Interviewer: The target is phosphoribosylpyrophosphate synthetase from Mucilaginibacter.

Target sequence: MNISSKHHRKLNSAITRRVIELHSKGYDQDFMMQTNRLLCIQNNEDFAASAVQIRVVDQGYDHVDGCFKYIHTIDTFNGQKGVLIADGIFTNAVIH

Starting minibinder: QTSIFLFLFKEAGGDLEEFKEQVPVLYKTTIKRKGLSKEEFEEILERILEALEEELEEEQEEQ

Designer: All structures and outcomes here are computed predictions, with no experimental check.

Interviewer: What happens with phenylalanine in place of the binder's Gln22?

Designer: The change is predicted to be neutral. Gln22, in helix 2, rests against target Leu11. The ring keeps that contact and adds target Lys10, but to no evident advantage, so glutamine stays.

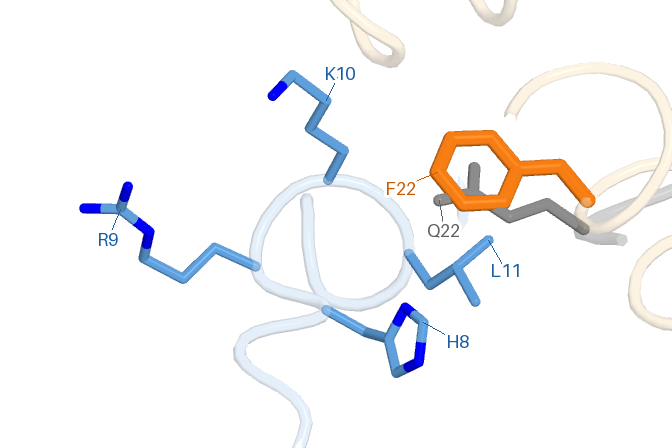
Phenylalanine (orange) in place of Gln22 (gray), with target His8, Arg9, Lys10 and Leu11 in blue. Dashes in these pictures mark polar contacts in a single prediction; the text counts only contacts that most of the models share.

Interviewer: And leucine in place of Arg33, in the same helix?

Designer: That variant is predicted to bind far worse and is dropped. Arg33 hydrogen-bonds to the backbone of target Ser24, which a leucine side chain cannot do. Losing that polar link may be the cause, though the variant has no reliable placement to inspect.

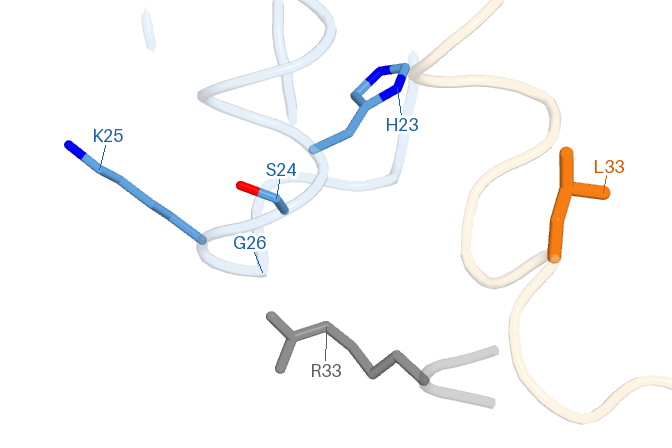
Leucine in place of Arg33, overlaid on the earlier pose near target His23 to Gly26.

Interviewer: What about serine in place of the binder's Glu21?

Designer: It is about level by the score and is not kept. This helix 2 glutamate has no lasting contact with the target, and serine only grazes target His8.

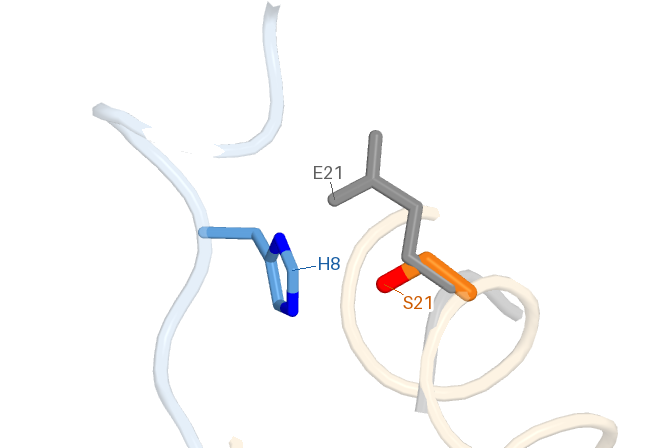
Serine in place of Glu21, with target His8.

Interviewer: In helix 3 of the binder, what does valine in place of Ala51 do?

Designer: Predicted binding hardly moves, so alanine stays. The larger valine turns a glancing contact with target Ile41 into proper packing, but that brings no clear gain.

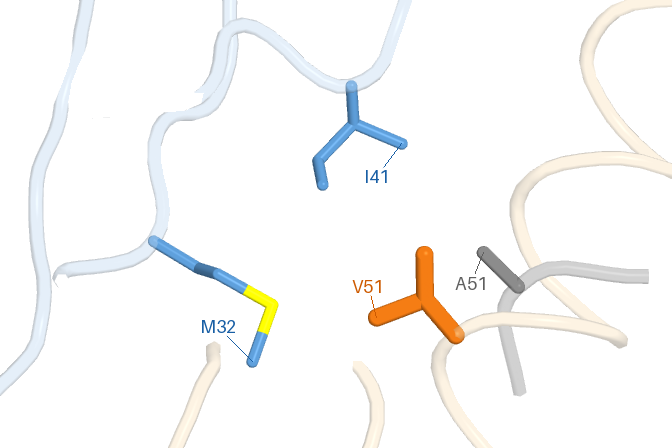
Valine in place of Ala51, with target Met32 and Ile41.

Interviewer: And glycine in place of Phe7, in the binder's first helix?

Designer: This is predicted to destabilize the complex greatly, and phenylalanine is retained. Its ring lies against target Ser13, Ile15 and Asp62, whereas the glycine variant cannot be placed with confidence. Glycine removes the side chain and tends to loosen helices, and either effect could contribute.

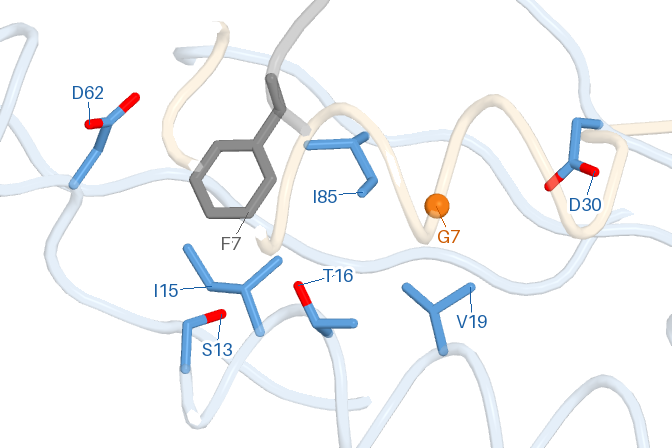
Glycine in place of Phe7, overlaid on the earlier pose near target Ser13, Ile15 and Asp62.

Interviewer: How does serine in place of the binder's Thr2 fare?

Designer: It is predicted to be neutral, so threonine stays. This loop residue sits against target Lys69 and Ile85. Serine keeps the hydroxyl but lacks the methyl group, and only brushes those residues and target Asp65, Ala86 and Asp87. Close packing by the methyl seems dispensable.

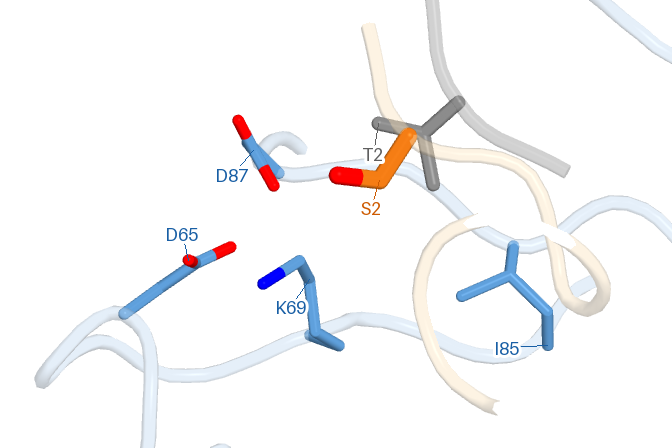
Serine in place of Thr2, with target Asp65, Lys69, Ile85 and Asp87.

Interviewer: Next door, what about methionine in place of Gln1?

Designer: The variant is predicted to bind about as well and is not adopted. Glutamine skims target Met33, while methionine settles against target Met33 and Phe90. Perhaps hydrophobic contact at a flexible chain end counts for little.

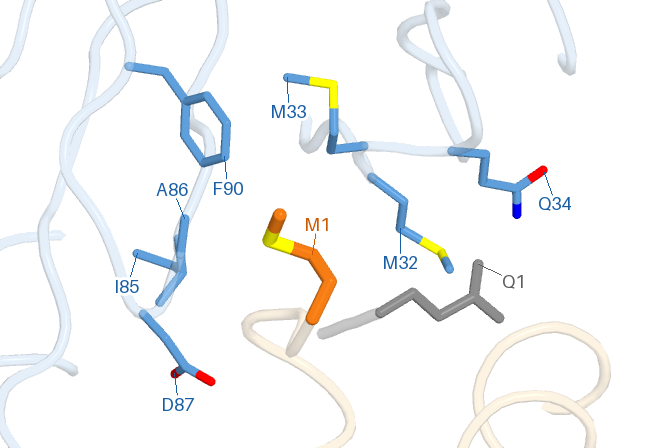
Methionine in place of Gln1, with target residues including Met33 and Phe90.

Interviewer: What follows from phenylalanine in place of the binder's Lys10?

Designer: The change is predicted to be deleterious, so lysine remains. From helix 1, it lies along target Val64 and forms a salt bridge with target Asp65. Phenylalanine loses the charge pairing and scarcely reaches Val64, which probably explains the decline.

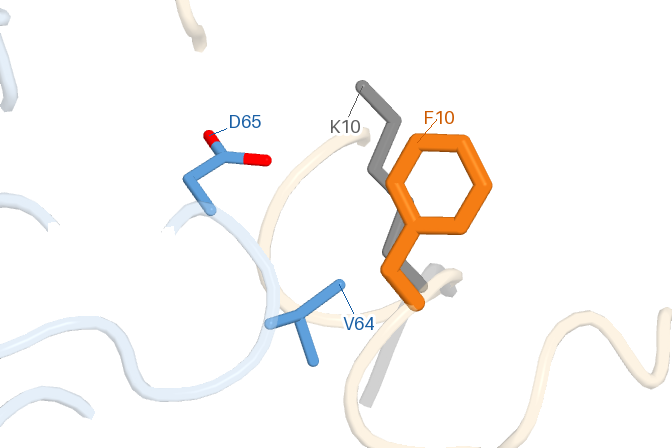
Phenylalanine in place of binder Lys10, with target Val64 and Asp65.

Interviewer: And aspartate in place of Tyr27, in the binder's helix 2?

Designer: It is far inferior by the score and is discarded. Tyr27 leans on target His23 and hydrogen-bonds to target Asp30 and Gln42. The variant has no dependable binding position. Aspartate is likely too short to replace those contacts, and its charge may repel Asp30.

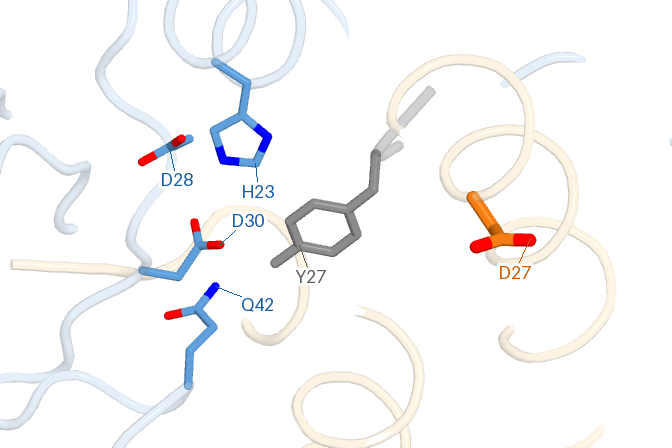
Aspartate in place of Tyr27, overlaid on the earlier pose near target His23, Asp28, Asp30 and Gln42.

Interviewer: What about isoleucine in place of the binder's Leu49?

Designer: The prediction is neutral, and leucine stays. Neither of these similar side chains makes sustained contact with the target from this spot in helix 3.

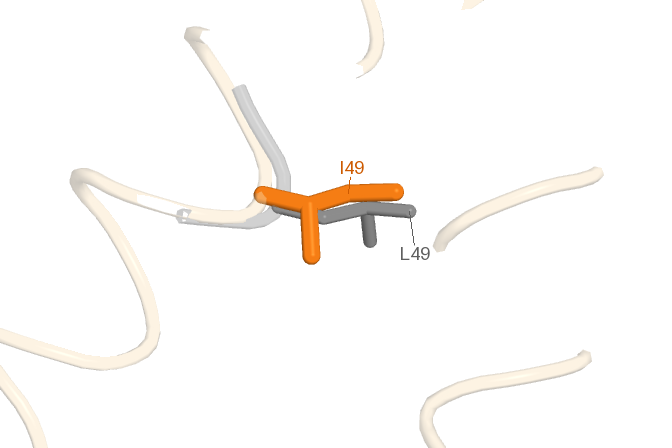
Isoleucine in place of Leu49, with no target residue near enough to draw.

Interviewer: What does arginine in place of the binder's Tyr27 do?

Designer: It is predicted to bind far worse, so tyrosine remains. How the variant sits on the target is uncertain. A positive charge might seem to suit target Asp30, but both charges fail here, suggesting that the site depends on tyrosine's ring against target His23, its well-placed hydroxyl, or both.

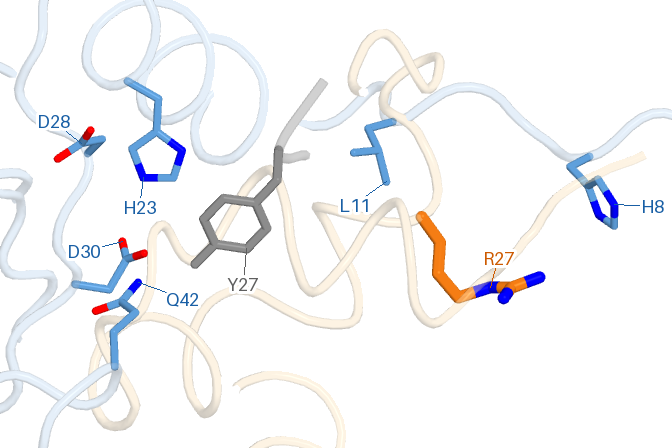
Arginine in place of Tyr27, overlaid on the earlier pose near target His23, Asp28, Asp30 and Gln42.

Interviewer: And arginine in place of the binder's Lys34?

Designer: That change is predicted to be beneficial, and the variant becomes the best design so far. Both residues form a salt bridge from helix 2 to target Asp28, so the contacts alone do not explain the gain. Arginine's broad, flat charged group may pair with the carboxylate more favorably.

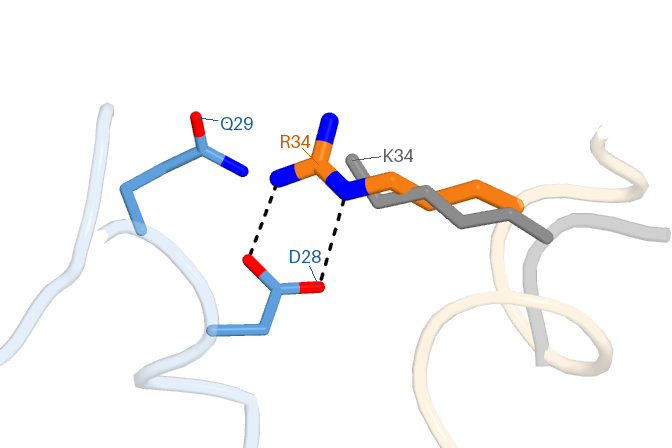
Arginine in place of Lys34, with target Asp28 and Gln29.

Interviewer: With Arg34 carried forward, what about threonine in place of the binder's Leu26?

Designer: A large destabilization is predicted, and the change is dropped. Leu26, in helix 2, nestles against target Ile20 and His23, with a backbone hydrogen bond to His23. Threonine keeps only Ile20. Elsewhere, binder Tyr27 loses its hydrogen bond to target Gln42, and binder Thr2 and Gln22 part from target Ala86 and Lys10, respectively. A small polar residue seems to underfill this site.

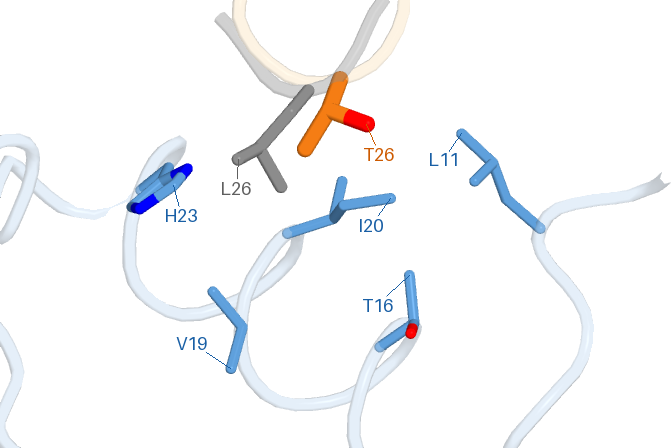
Threonine in place of Leu26, with target residues including Ile20 and His23.

Interviewer: And phenylalanine in place of that same Leu26?

Designer: It is predicted to stabilize the complex, and it joins Arg34 in the best design so far. The ring still meets target Ile20 and His23 and also reaches Thr16 and Val19, probably covering this target helix more fully. Binder Glu11 gains a hydrogen bond to target Thr16, while binder Thr2 and Phe5 pick up target Asp87 and Met32, respectively. The gain comes despite the loss of backbone hydrogen bonds involving target His23 and of binder Ile4's contact with target Val19.

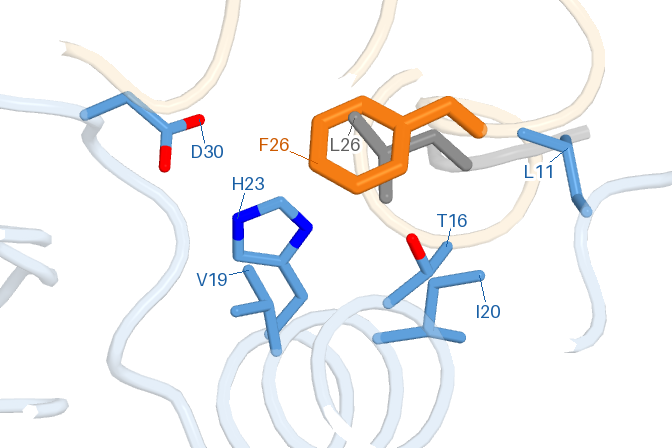
Phenylalanine in place of Leu26, with target residues including Thr16, Val19, Ile20 and His23.

Interviewer: How does histidine in place of the new Phe26 compare?

Designer: By the score it is far inferior, so phenylalanine stays. Histidine retains target Val19, Ile20 and His23 but loses Thr16. Binder Thr2 also slips from target Ala86 and Asp87, and binder Phe5 from target Met32. A smaller, more polar ring apparently suits this largely hydrophobic patch poorly.

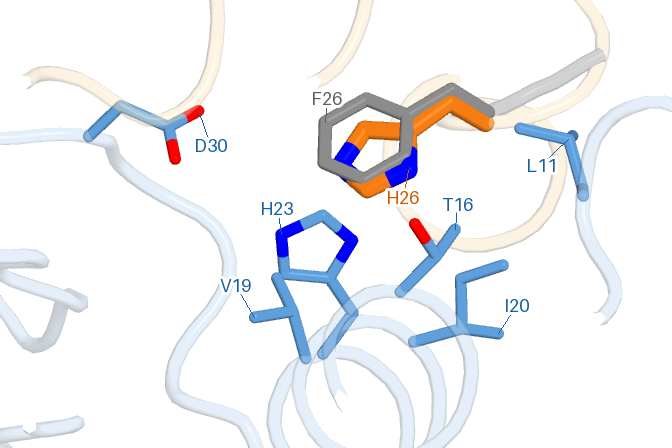
Histidine in place of Phe26, with target residues including Thr16, Val19, Ile20 and His23.

Interviewer: What about valine in place of the binder's Thr2?

Designer: The variant is predicted to bind worse and is set aside. Valine keeps target Lys69 and Ala86 but loses Asp87, although binder Arg33 gains a hydrogen bond to the backbone of target Ser24. Since serine is tolerated in the starting design, the hydroxyl may be what matters.

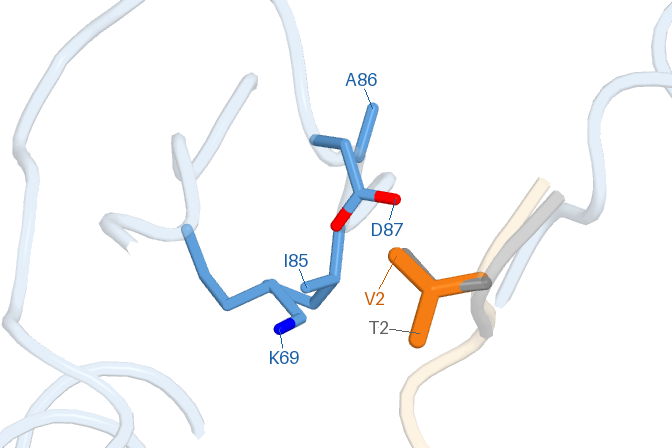
Valine in place of Thr2, with target Lys69, Ile85, Ala86 and Asp87.

Interviewer: And threonine in place of the binder's Arg34?

Designer: This is predicted to be deleterious, so arginine is kept. The salt bridge to target Asp28 gives way to a faint contact. Threonine presumably lacks the necessary reach and charge, which both lysine and arginine supply.

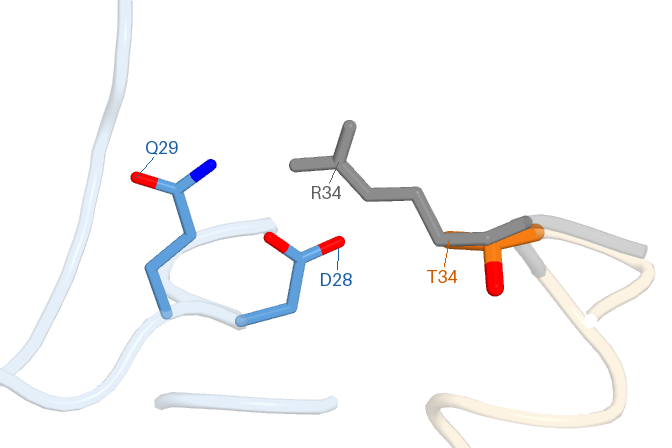
Threonine in place of Arg34, with target Asp28 and Gln29.

Interviewer: What happens with asparagine in place of the binder's Glu55?

Designer: Predicted stability is about the same, and glutamate stays. Glu55, in helix 3, rests on target Met32, which asparagine only grazes. Binder Phe5 also loses Met32, and binder Thr29 loses target Ser24, so these contacts appear to have some slack.

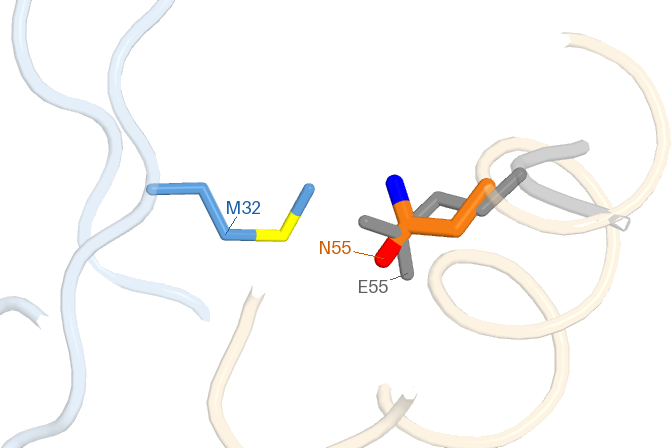
Asparagine in place of Glu55, with target Met32.

Interviewer: And serine in place of the binder's Tyr27?

Designer: It is predicted to be strongly deleterious and is rejected. Tyrosine here lies against target His23 and Asp30 and hydrogen-bonds to Asp30, while the variant yields no trustworthy arrangement. A hydroxyl seems insufficient without the ring that provides packing and reach.

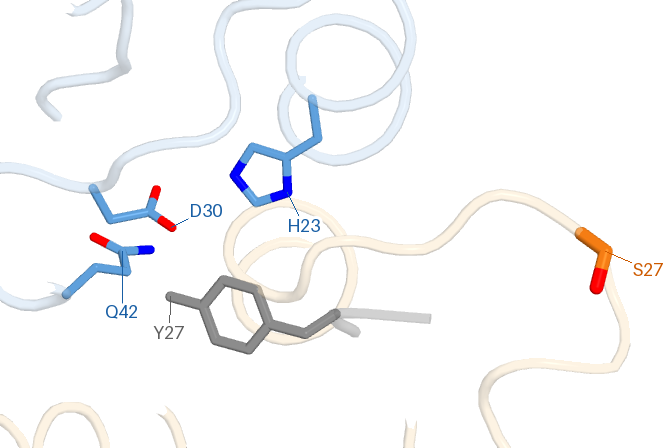
Serine in place of Tyr27, overlaid on the earlier pose near target His23, Asp30 and Gln42.

Interviewer: Which design is best overall?

Designer: The one with arginine in place of Lys34 and phenylalanine in place of Leu26. It is far superior to the start by the score, and its interface is predicted with confidence.

Final sequence: QTSIFLFLFKEAGGDLEEFKEQVPVFYKTTIKRRGLSKEEFEEILERILEALEEELEEEQEEQ

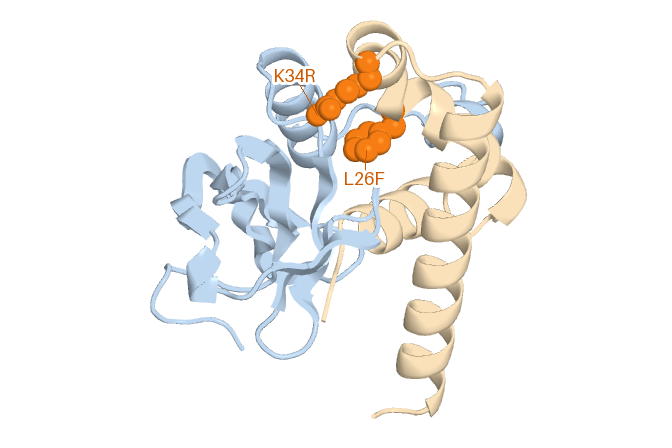
The final complex, with the target pale blue, the binder pale orange, and binder Phe26 and Arg34 as orange spheres.

Interviewer: What does this target want from a binder?

Designer: The predictions favor aromatic packing flanked by positive charges. On binder helix 2, position 26 needs a large hydrophobic side chain against target Thr16, Val19, Ile20 and His23, with phenylalanine ahead of leucine. Position 27 favors tyrosine, to meet target His23 and hydrogen-bond to Asp30. Arginine is favored at 33 and 34, both of which pair with target Asp28 in the final model.

On binder helix 1, the predictions favor keeping Phe7 against target Ile15 and Asp62, and Lys10 beside target Val64 and Asp65. Binder position 2 seems to prefer a small side chain with a hydroxyl.

They argue against removing the rings at binder positions 7 and 27, putting small or polar residues at 26, or giving up the positive charges at 10, 33 and 34. Extra hydrophobic contact at 1, 22 or 51 is tolerated but brings no predicted benefit.